# Nanobody design against a Nitrogeniibacter BON domain-containing protein

The binder, a nanobody, covered a patch of β-strands, with neighbouring loops and helical residues, on a BON domain-containing protein from Nitrogeniibacter. All structures and binding effects described here were computed, and none was measured.

Target sequence: MNTRLAYAAVLVTTAAAFGLARPVSAGDAGSFYRMAMSEAAADAAIKGKVEAVLAMERTLHGTDILVDVKGGVILLSGEVDTAGQRDKAGRLASGVEGVKKVMNELMVGEHG

Starting nanobody, numbered sequentially: DVQLVESGGGLVQAGGSLRLSCAASGFTVSDNSMYWGRQAPGKGREWVSGINYILGIKAYASSVKGRFTISRDNAKNTLYLQMNNLKPEDTALYYCVKAVRREDEDGFVTTVGEYWGQGTQVTVSS

Folding the sequences together gives this model.
Amino acid sequence: MNTRLAYAAVLVTTAAAFGLARPVSAGDAGSFYRMAMSEAAADAAIKGKVEAVLAMERTLHGTDILVDVKGGVILLSGEVDTAGQRDKAGRLASGVEGVKKVMNELMVGEHG
Amino acid sequence: DVQLVESGGGLVQAGGSLRLSCAASGFTVSDNSMYWGRQAPGKGREWVSGINYILGIKAYASSVKGRFTISRDNAKNTLYLQMNNLKPEDTALYYCVKAVRREDEDGFVTTVGEYWGQGTQVTVSS
């Protein structure tokens, strides 16, 4: 039957609305949603600040450093040319507001 | 003793796939950050992918992101690299790497050395 498909747009209402709407009608769920987004937003902000600080540092120019942030913990991955660069990147990352811990897992690229 | 034994390399045509394995002994893979590195002829060693032991974050060099997947099997104490859509530029000796870490008095963790396996050759023909 096609009818309600009219898609019964309506009702099922919910699908959309649900996955998506129920959360709204449940004011409590909205609070949960905002909290989850806030945590992700905080990590994203830290990531951007760390990336900016590293990009501004000339002694790190040309290196391939990846930054990930989870729960305020920074992971530095990729490679640099010297141990001094590895240390510098870690120190710069640790100075960013909101950072709880730095895990500096940069590889120094000339190890053989 | 720490030992890393890579396998799964070979000759493959461009567009093909290979899965590399690294059998580890002397330490627990899940308790350590692990990398895959590679060295193409006439070039220095290049970091390819890593997996962080605490955060579980997997990271990839831009040249391989979307094509390679790092994983581990804790029951077998083995690290893997699934390589899809291989290109001639991926030709290299591939190494499994165990990071040696140091935690300083401020609680920061940094890699201060590595154990490298002997490597497994991957050759991609065009």

In CDR3, binder V109 and T111 paired backbone to backbone with the strand carrying target V102 and N104. CDR2 lay across target V73, L75 and M103, binder S33 and N52 hydrogen-bonded to target E105, and binder framework residue W47 rested on target L66, S77 to E79, and M107. Each step made replacements in the parent sequence, the best binder up to that point.

Step 1. Y35→H replaced a CDR1 tyrosine that touched target E105 and M107 and hydrogen-bonded to the glutamate's backbone. The result was a predicted gain, and H35 was kept. Histidine retained only the methionine contact, where binder E114 took over from W116, and binder R45 formed a salt bridge with target E110. The smaller ring may have let its neighbours settle differently.

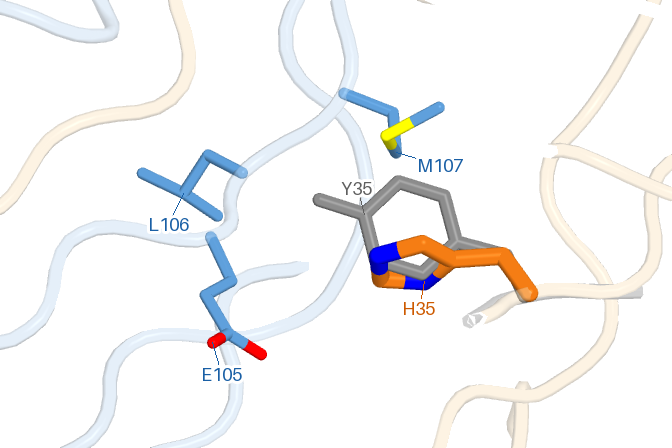
Y35→H beside target E105, L106 and M107, with the old side chain gray, the new one orange and target residues blue. Dashes in these pictures mark polar contacts in a single prediction; the text follows the consensus of the predictions, so the two can differ.

Step 2. F108→N exchanged a CDR3 phenylalanine lying against target S94. It was predicted to stabilize the complex and was carried forward. Asparagine touched target V102 and hydrogen-bonded to its backbone, plausibly reinforcing the strand pairing. Binder T110 also reached target R86, although binder R45 lost its salt bridge.

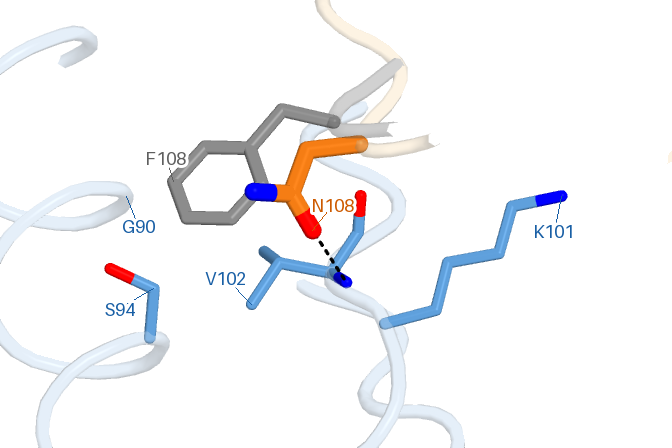
F108→N with target G90, S94, K101 and V102.

Step 3. L55→Q put an amide where a CDR2 leucine met target K70, V73 and M103. The variant was a poorer predicted binder and was dropped. Glutamine only grazed the first two, suggesting that this largely nonpolar patch preferred a hydrocarbon side chain.

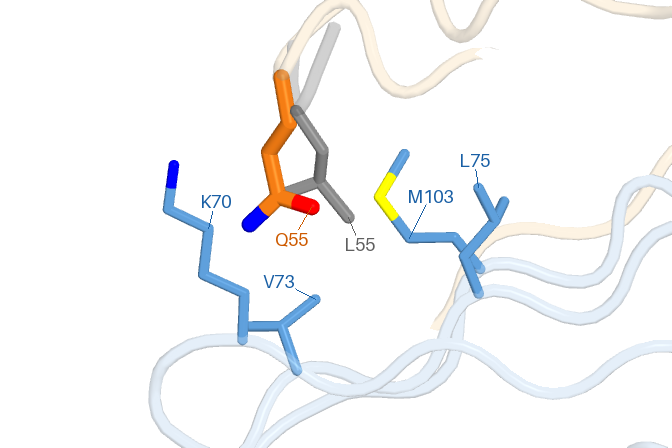
L55→Q with target K70, V73, L75 and M103.

Step 4. V29→I changed a CDR1 residue with no stable target contact, while H35→Y reverted the histidine on target M107. Predicted binding hardly moved, and the parent sequence stayed. I29 remained uninvolved, tyrosine recovered its bond to the target E105 backbone, and binder T111 lost one to target N104. Histidine's earlier advantage may therefore have depended on context.

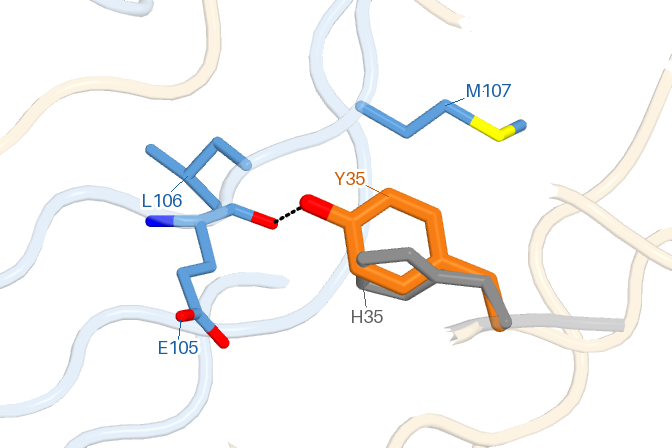
H35→Y with target E105, L106 and M107.

Step 5. S33→N altered a CDR1 hydrogen-bond partner of target E105, and G107→Y a CDR3 glycine skimming target K101. A large predicted loss ruled the pair out. Asparagine kept the bond and pressed against the glutamate, tyrosine added no firm contact, and binder Y53 left target M103. Crowding or reduced loop flexibility could have contributed, but neither replacement was tried alone.

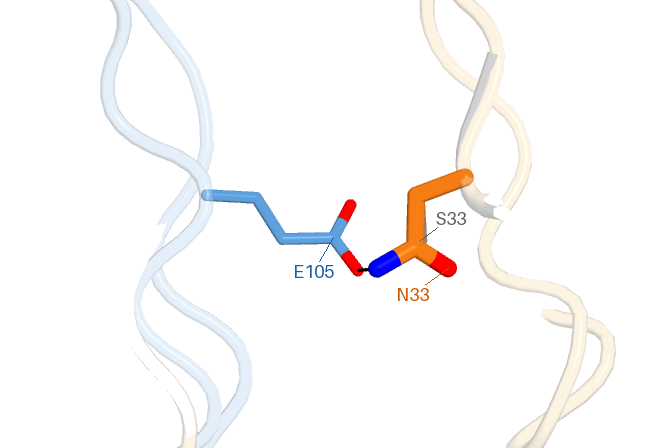
S33→N beside target E105.

Step 6. T110→V removed the hydroxyl from a CDR3 residue resting on target R86 and N104. The model found binding about equally likely, so threonine stayed. Valine held the same contacts, implying that shape mattered more here than polarity.

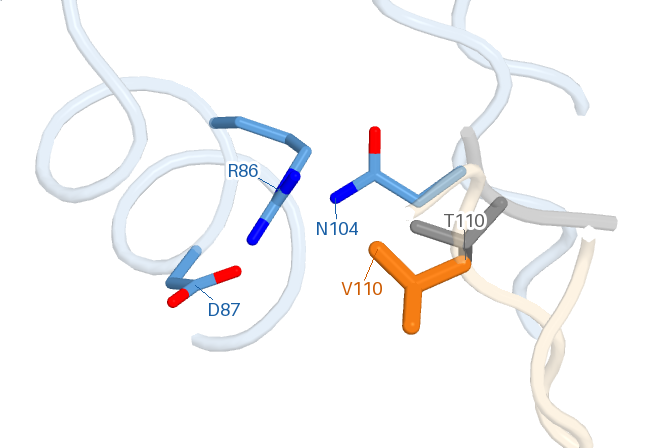
T110→V with target R86, D87 and N104.

Step 7. G107→R added a long, positive side chain where glycine had brushed target K101. There was neither a predicted gain nor a loss, and it was not adopted. Arginine made equally marginal contact, probably staying too distant for repulsion to matter.

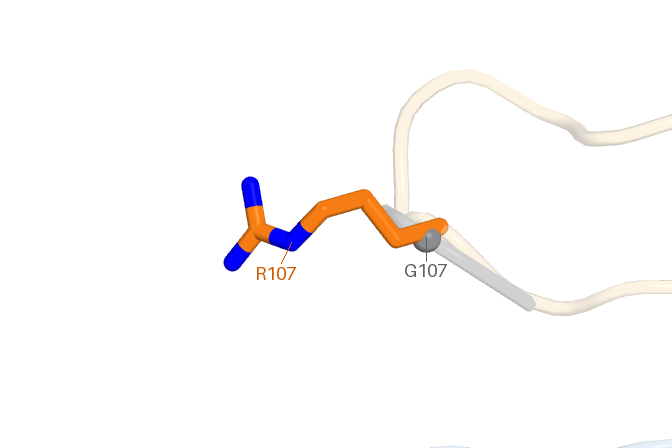
G107→R, with no target residue near enough to draw.

Step 8. G107→S placed a small polar group at the same site near target K101. Predicted stability was again essentially unchanged, and glycine remained. Serine scarcely reached the lysine, and binder T111 lost a hydrogen bond to target N104 without evident cost.

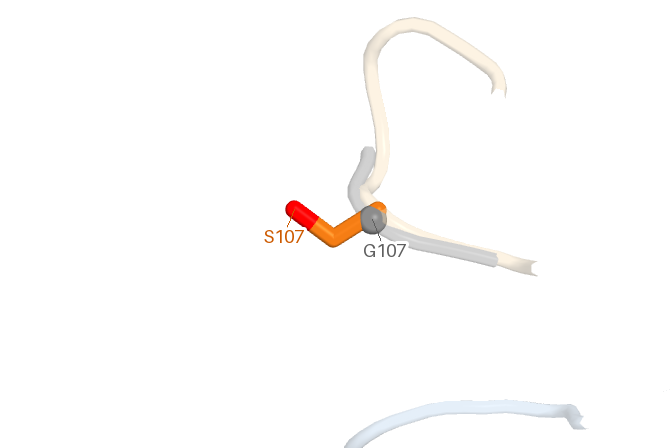
G107→S, with no target residue within drawing range.

Step 9. Y53→V and L55→Q changed two CDR2 residues on target M103, the leucine also touching target K70 and V73. They were predicted to diminish binding sharply and were discarded. Glutamine touched the latter two and bonded to the lysine's backbone, but V53, Q55 and binder N52 all lacked the methionine contact. The loss exceeded that from L55→Q alone, suggesting that the tyrosine mattered, at least once leucine was gone.

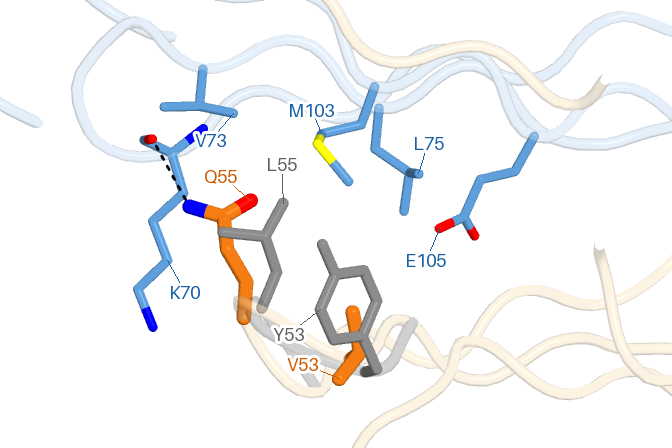
Y53→V and L55→Q with target K70, V73, L75, M103 and E105.

Step 10. S33→D substituted a carboxylate for the hydroxyl bonded to target E105. This was predicted to destabilize the complex, so serine stayed. Aspartate sat against the glutamate without the hydrogen bond, making charge repulsion the likely cause. Binder Y53 also slipped off target M103.

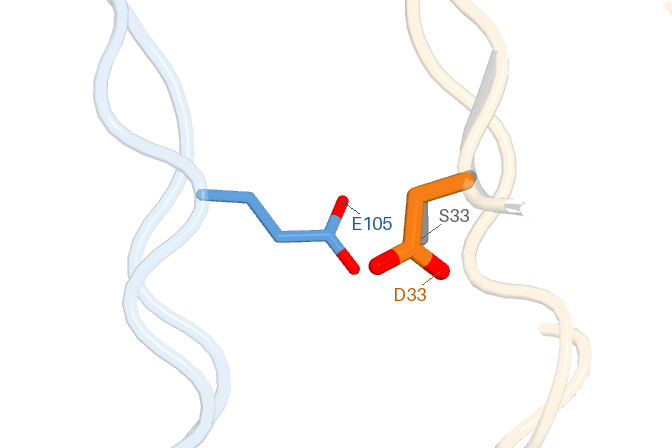
S33→D beside target E105.

Step 11. A59→Y enlarged a CDR2 alanine that lightly touched target L66 and S77. The variant was less likely to bind, by the model, and was set aside. Tyrosine covered both residues and target L75, but binder W47 lost those same two partners and binder L55 lost target M103. The ring apparently displaced existing packing.

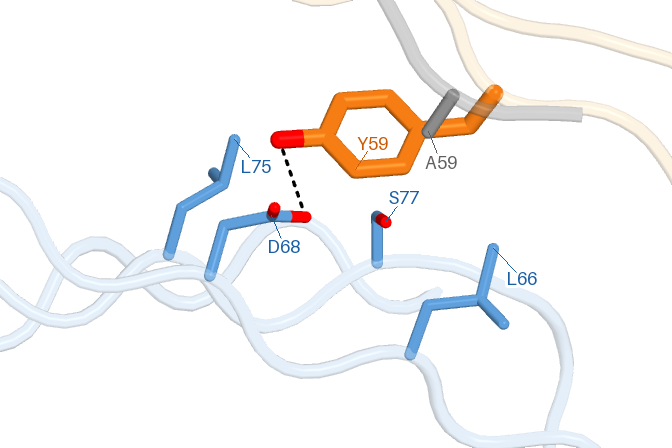
A59→Y with target L66, D68, L75 and S77.

Step 12. I54→E in CDR2 and R101→N in CDR3 replaced binder residues with no persistent target contact in the parent sequence. Together they were predicted to boost binding, and both were kept. Glutamate formed a salt bridge with target K101 and lay against target M103, while asparagine just reached target E105. The charge pair offered a plausible explanation, though the two effects were not separated.

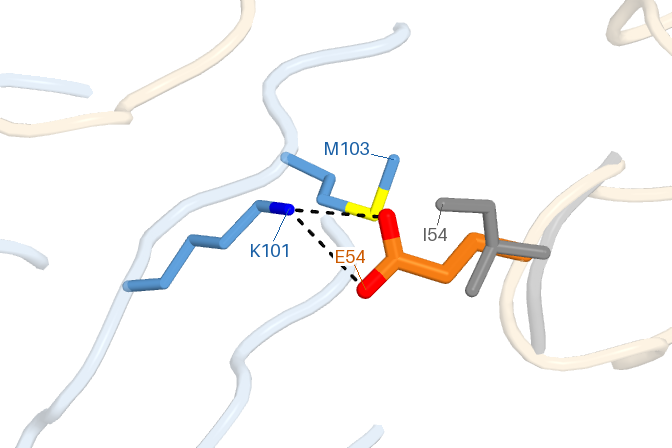
I54→E with target K101 and M103.

Step 13. L55→P replaced the leucine that covered target K70, V73 and M103 and bonded to the lysine through its own backbone. A predicted loss followed, and leucine stayed. Proline touched only the lysine, without the bond, and binder N52 lost target M103 and E105. Its rigid ring and missing backbone NH probably disturbed the loop.

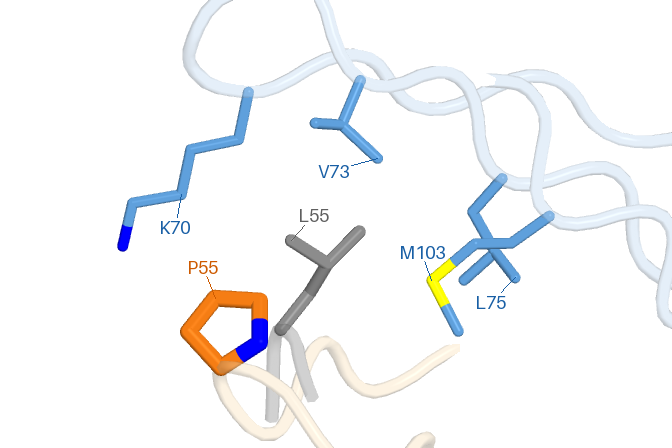
L55→P with target K70, V73, L75 and M103.

Step 14. N52→H enlarged a CDR2 asparagine that touched target L75 and M103 and hydrogen-bonded to target E105. It gave a poorer predicted binder and was rejected. Histidine preserved those contacts, but binder Y53 and E54 left the methionine and the salt bridge to target K101 broke, perhaps because the ring crowded its neighbours.

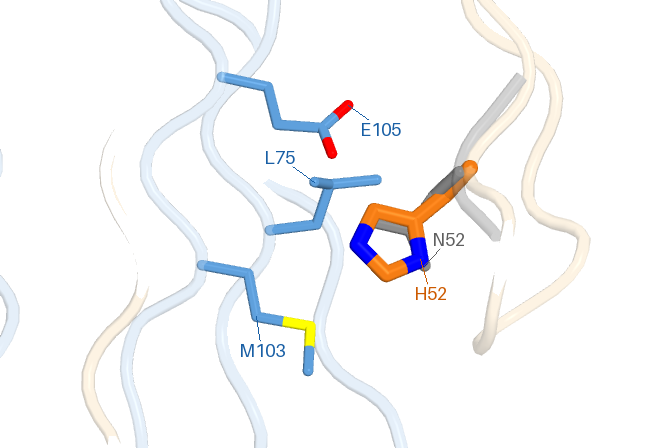
N52→H with target L75, M103 and E105.

Step 15. Y53→V shortened the residue on target M103, and T111→Q changed one whose backbone bonded to target R86 and N104. Predicted binding stayed level, and neither was adopted. Valine nearly lost the methionine, while glutamine kept the backbone bonds and reached target E105. That contact may have compensated, or tyrosine may have mattered less with binder E54 and L55 present.

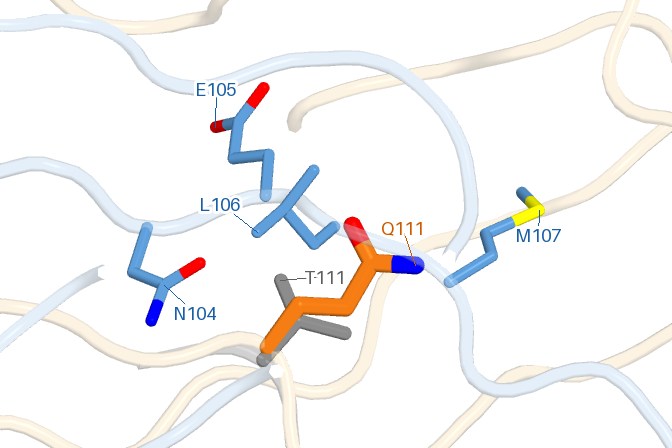
T111→Q with target N104, E105, L106 and M107.

Step 16. S33→T added a methyl group to the serine bonded to target E105. The complex was predicted to be about as stable, leaving the parent sequence in place. Threonine kept the bond and added packing, consistent with a small hydroxyl side chain being sufficient.

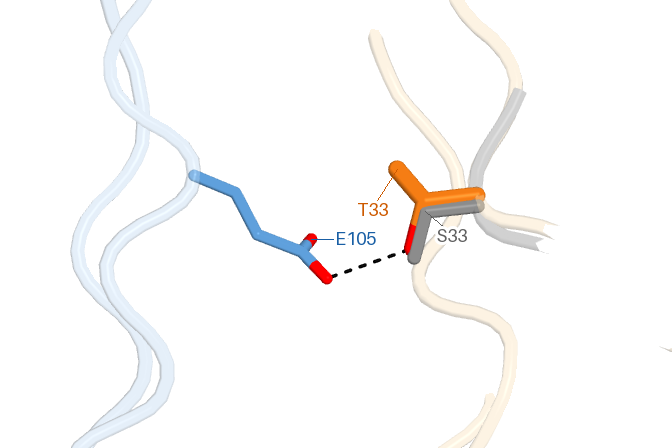
S33→T beside target E105.

Step 17. N108→M removed an amide bonded to the target V102 backbone, and V109→I enlarged the strand-pairing residue on target M103. The pair made little predicted difference and was not retained. Methionine touched target G90 and V102, possibly offsetting the lost bond. Isoleucine preserved both packing and backbone pairing, as might be expected of another β-branched residue.

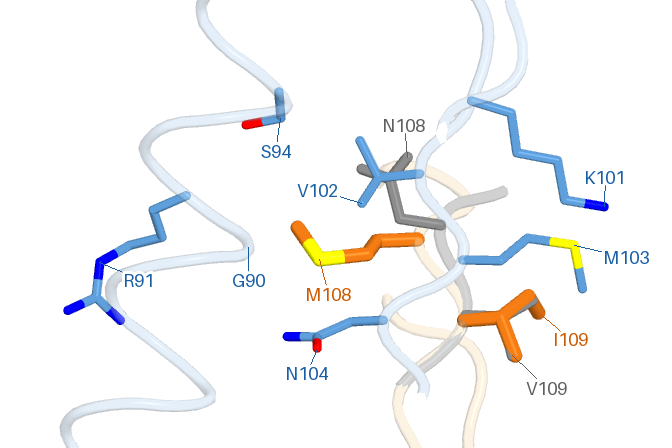
N108→M and V109→I with target G90, S94 and K101 to N104.

Step 18. N52→K introduced a positive charge where asparagine met target L75, M103 and E105. It was predicted to diminish binding, and asparagine remained. Lysine made a salt bridge with the glutamate but gave up the other two partners, while binder Y53 lost target M103 and binder L55 lost packing against target K70. The charge pair seemingly could not repay that loss.

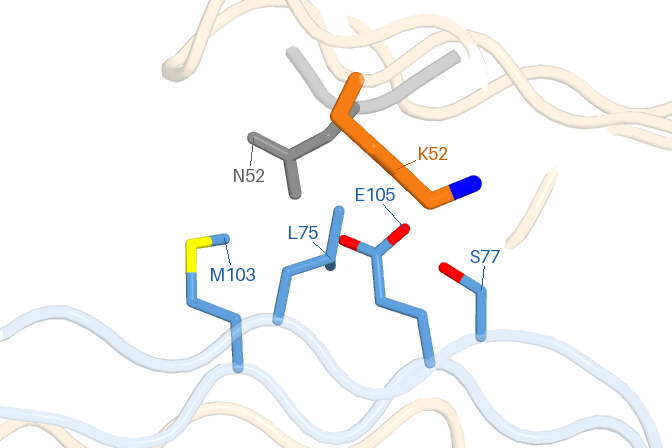
N52→K with target L75, S77, M103 and E105.

Step 19. Y53→W enlarged the ring on target M103, and V112→G removed a CDR3 side chain that grazed target R86. By the model, this variant was less likely to bind, and it was dropped. Both positions kept similar contacts, although binder L55 no longer lay against target K70. The contacts did not clearly explain the result or single out either replacement.

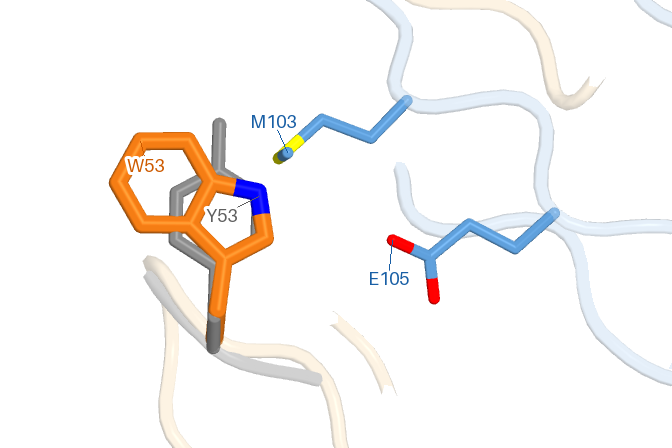
Y53→W with target M103 and E105.

The best design came from step 12 and carried Y35→H, I54→E, R101→N and F108→N. It was a far better predicted binder than the start, with a confidently modelled interface.

Final sequence: DVQLVESGGGLVQAGGSLRLSCAASGFTVSDNSMHWGRQAPGKGREWVSGINYELGIKAYASSVKGRFTISRDNAKNTLYLQMNNLKPEDTALYYCVKAVNREDEDGNVTTVGEYWGQGTQVTVSS

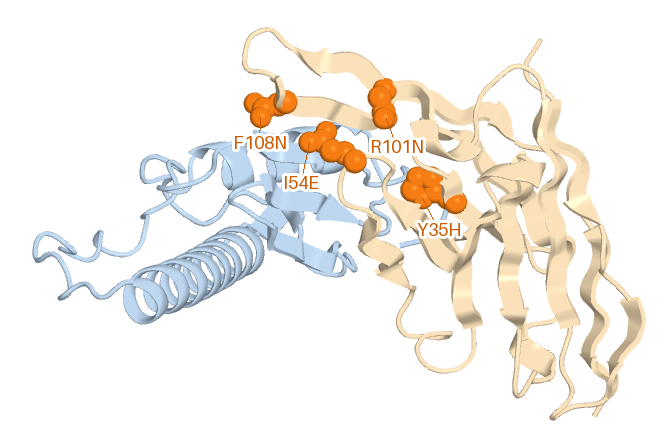
The final complex, with the target pale blue, the binder pale orange and side chains differing from the start as orange spheres.

Overall, the predictions favored a binder whose positions 109 and 111 paired through their backbones with target V102 and N104, supported by W47 and I57 on the neighbouring strands. Nearby side chains had some freedom: threonine or valine served at 110, and asparagine outdid phenylalanine at 108, where methionine was tolerated alongside I109. Binder H35 suited target M107, though its edge over tyrosine was inconsistent.

The predicted demands were tighter around target M103 and E105. The favored binder had a small hydroxyl residue at 33, a compact asparagine at 52, tyrosine at 53 (replaceable in one context), a nonpolar leucine at 55 and, together with N101, a glutamate at 54 facing target K101. The predictions argued against a negative charge at 33, bulkier residues at 52 or 59, and glutamine or proline at 55, and they did not reward new contacts that came at the expense of established CDR2 or W47 packing.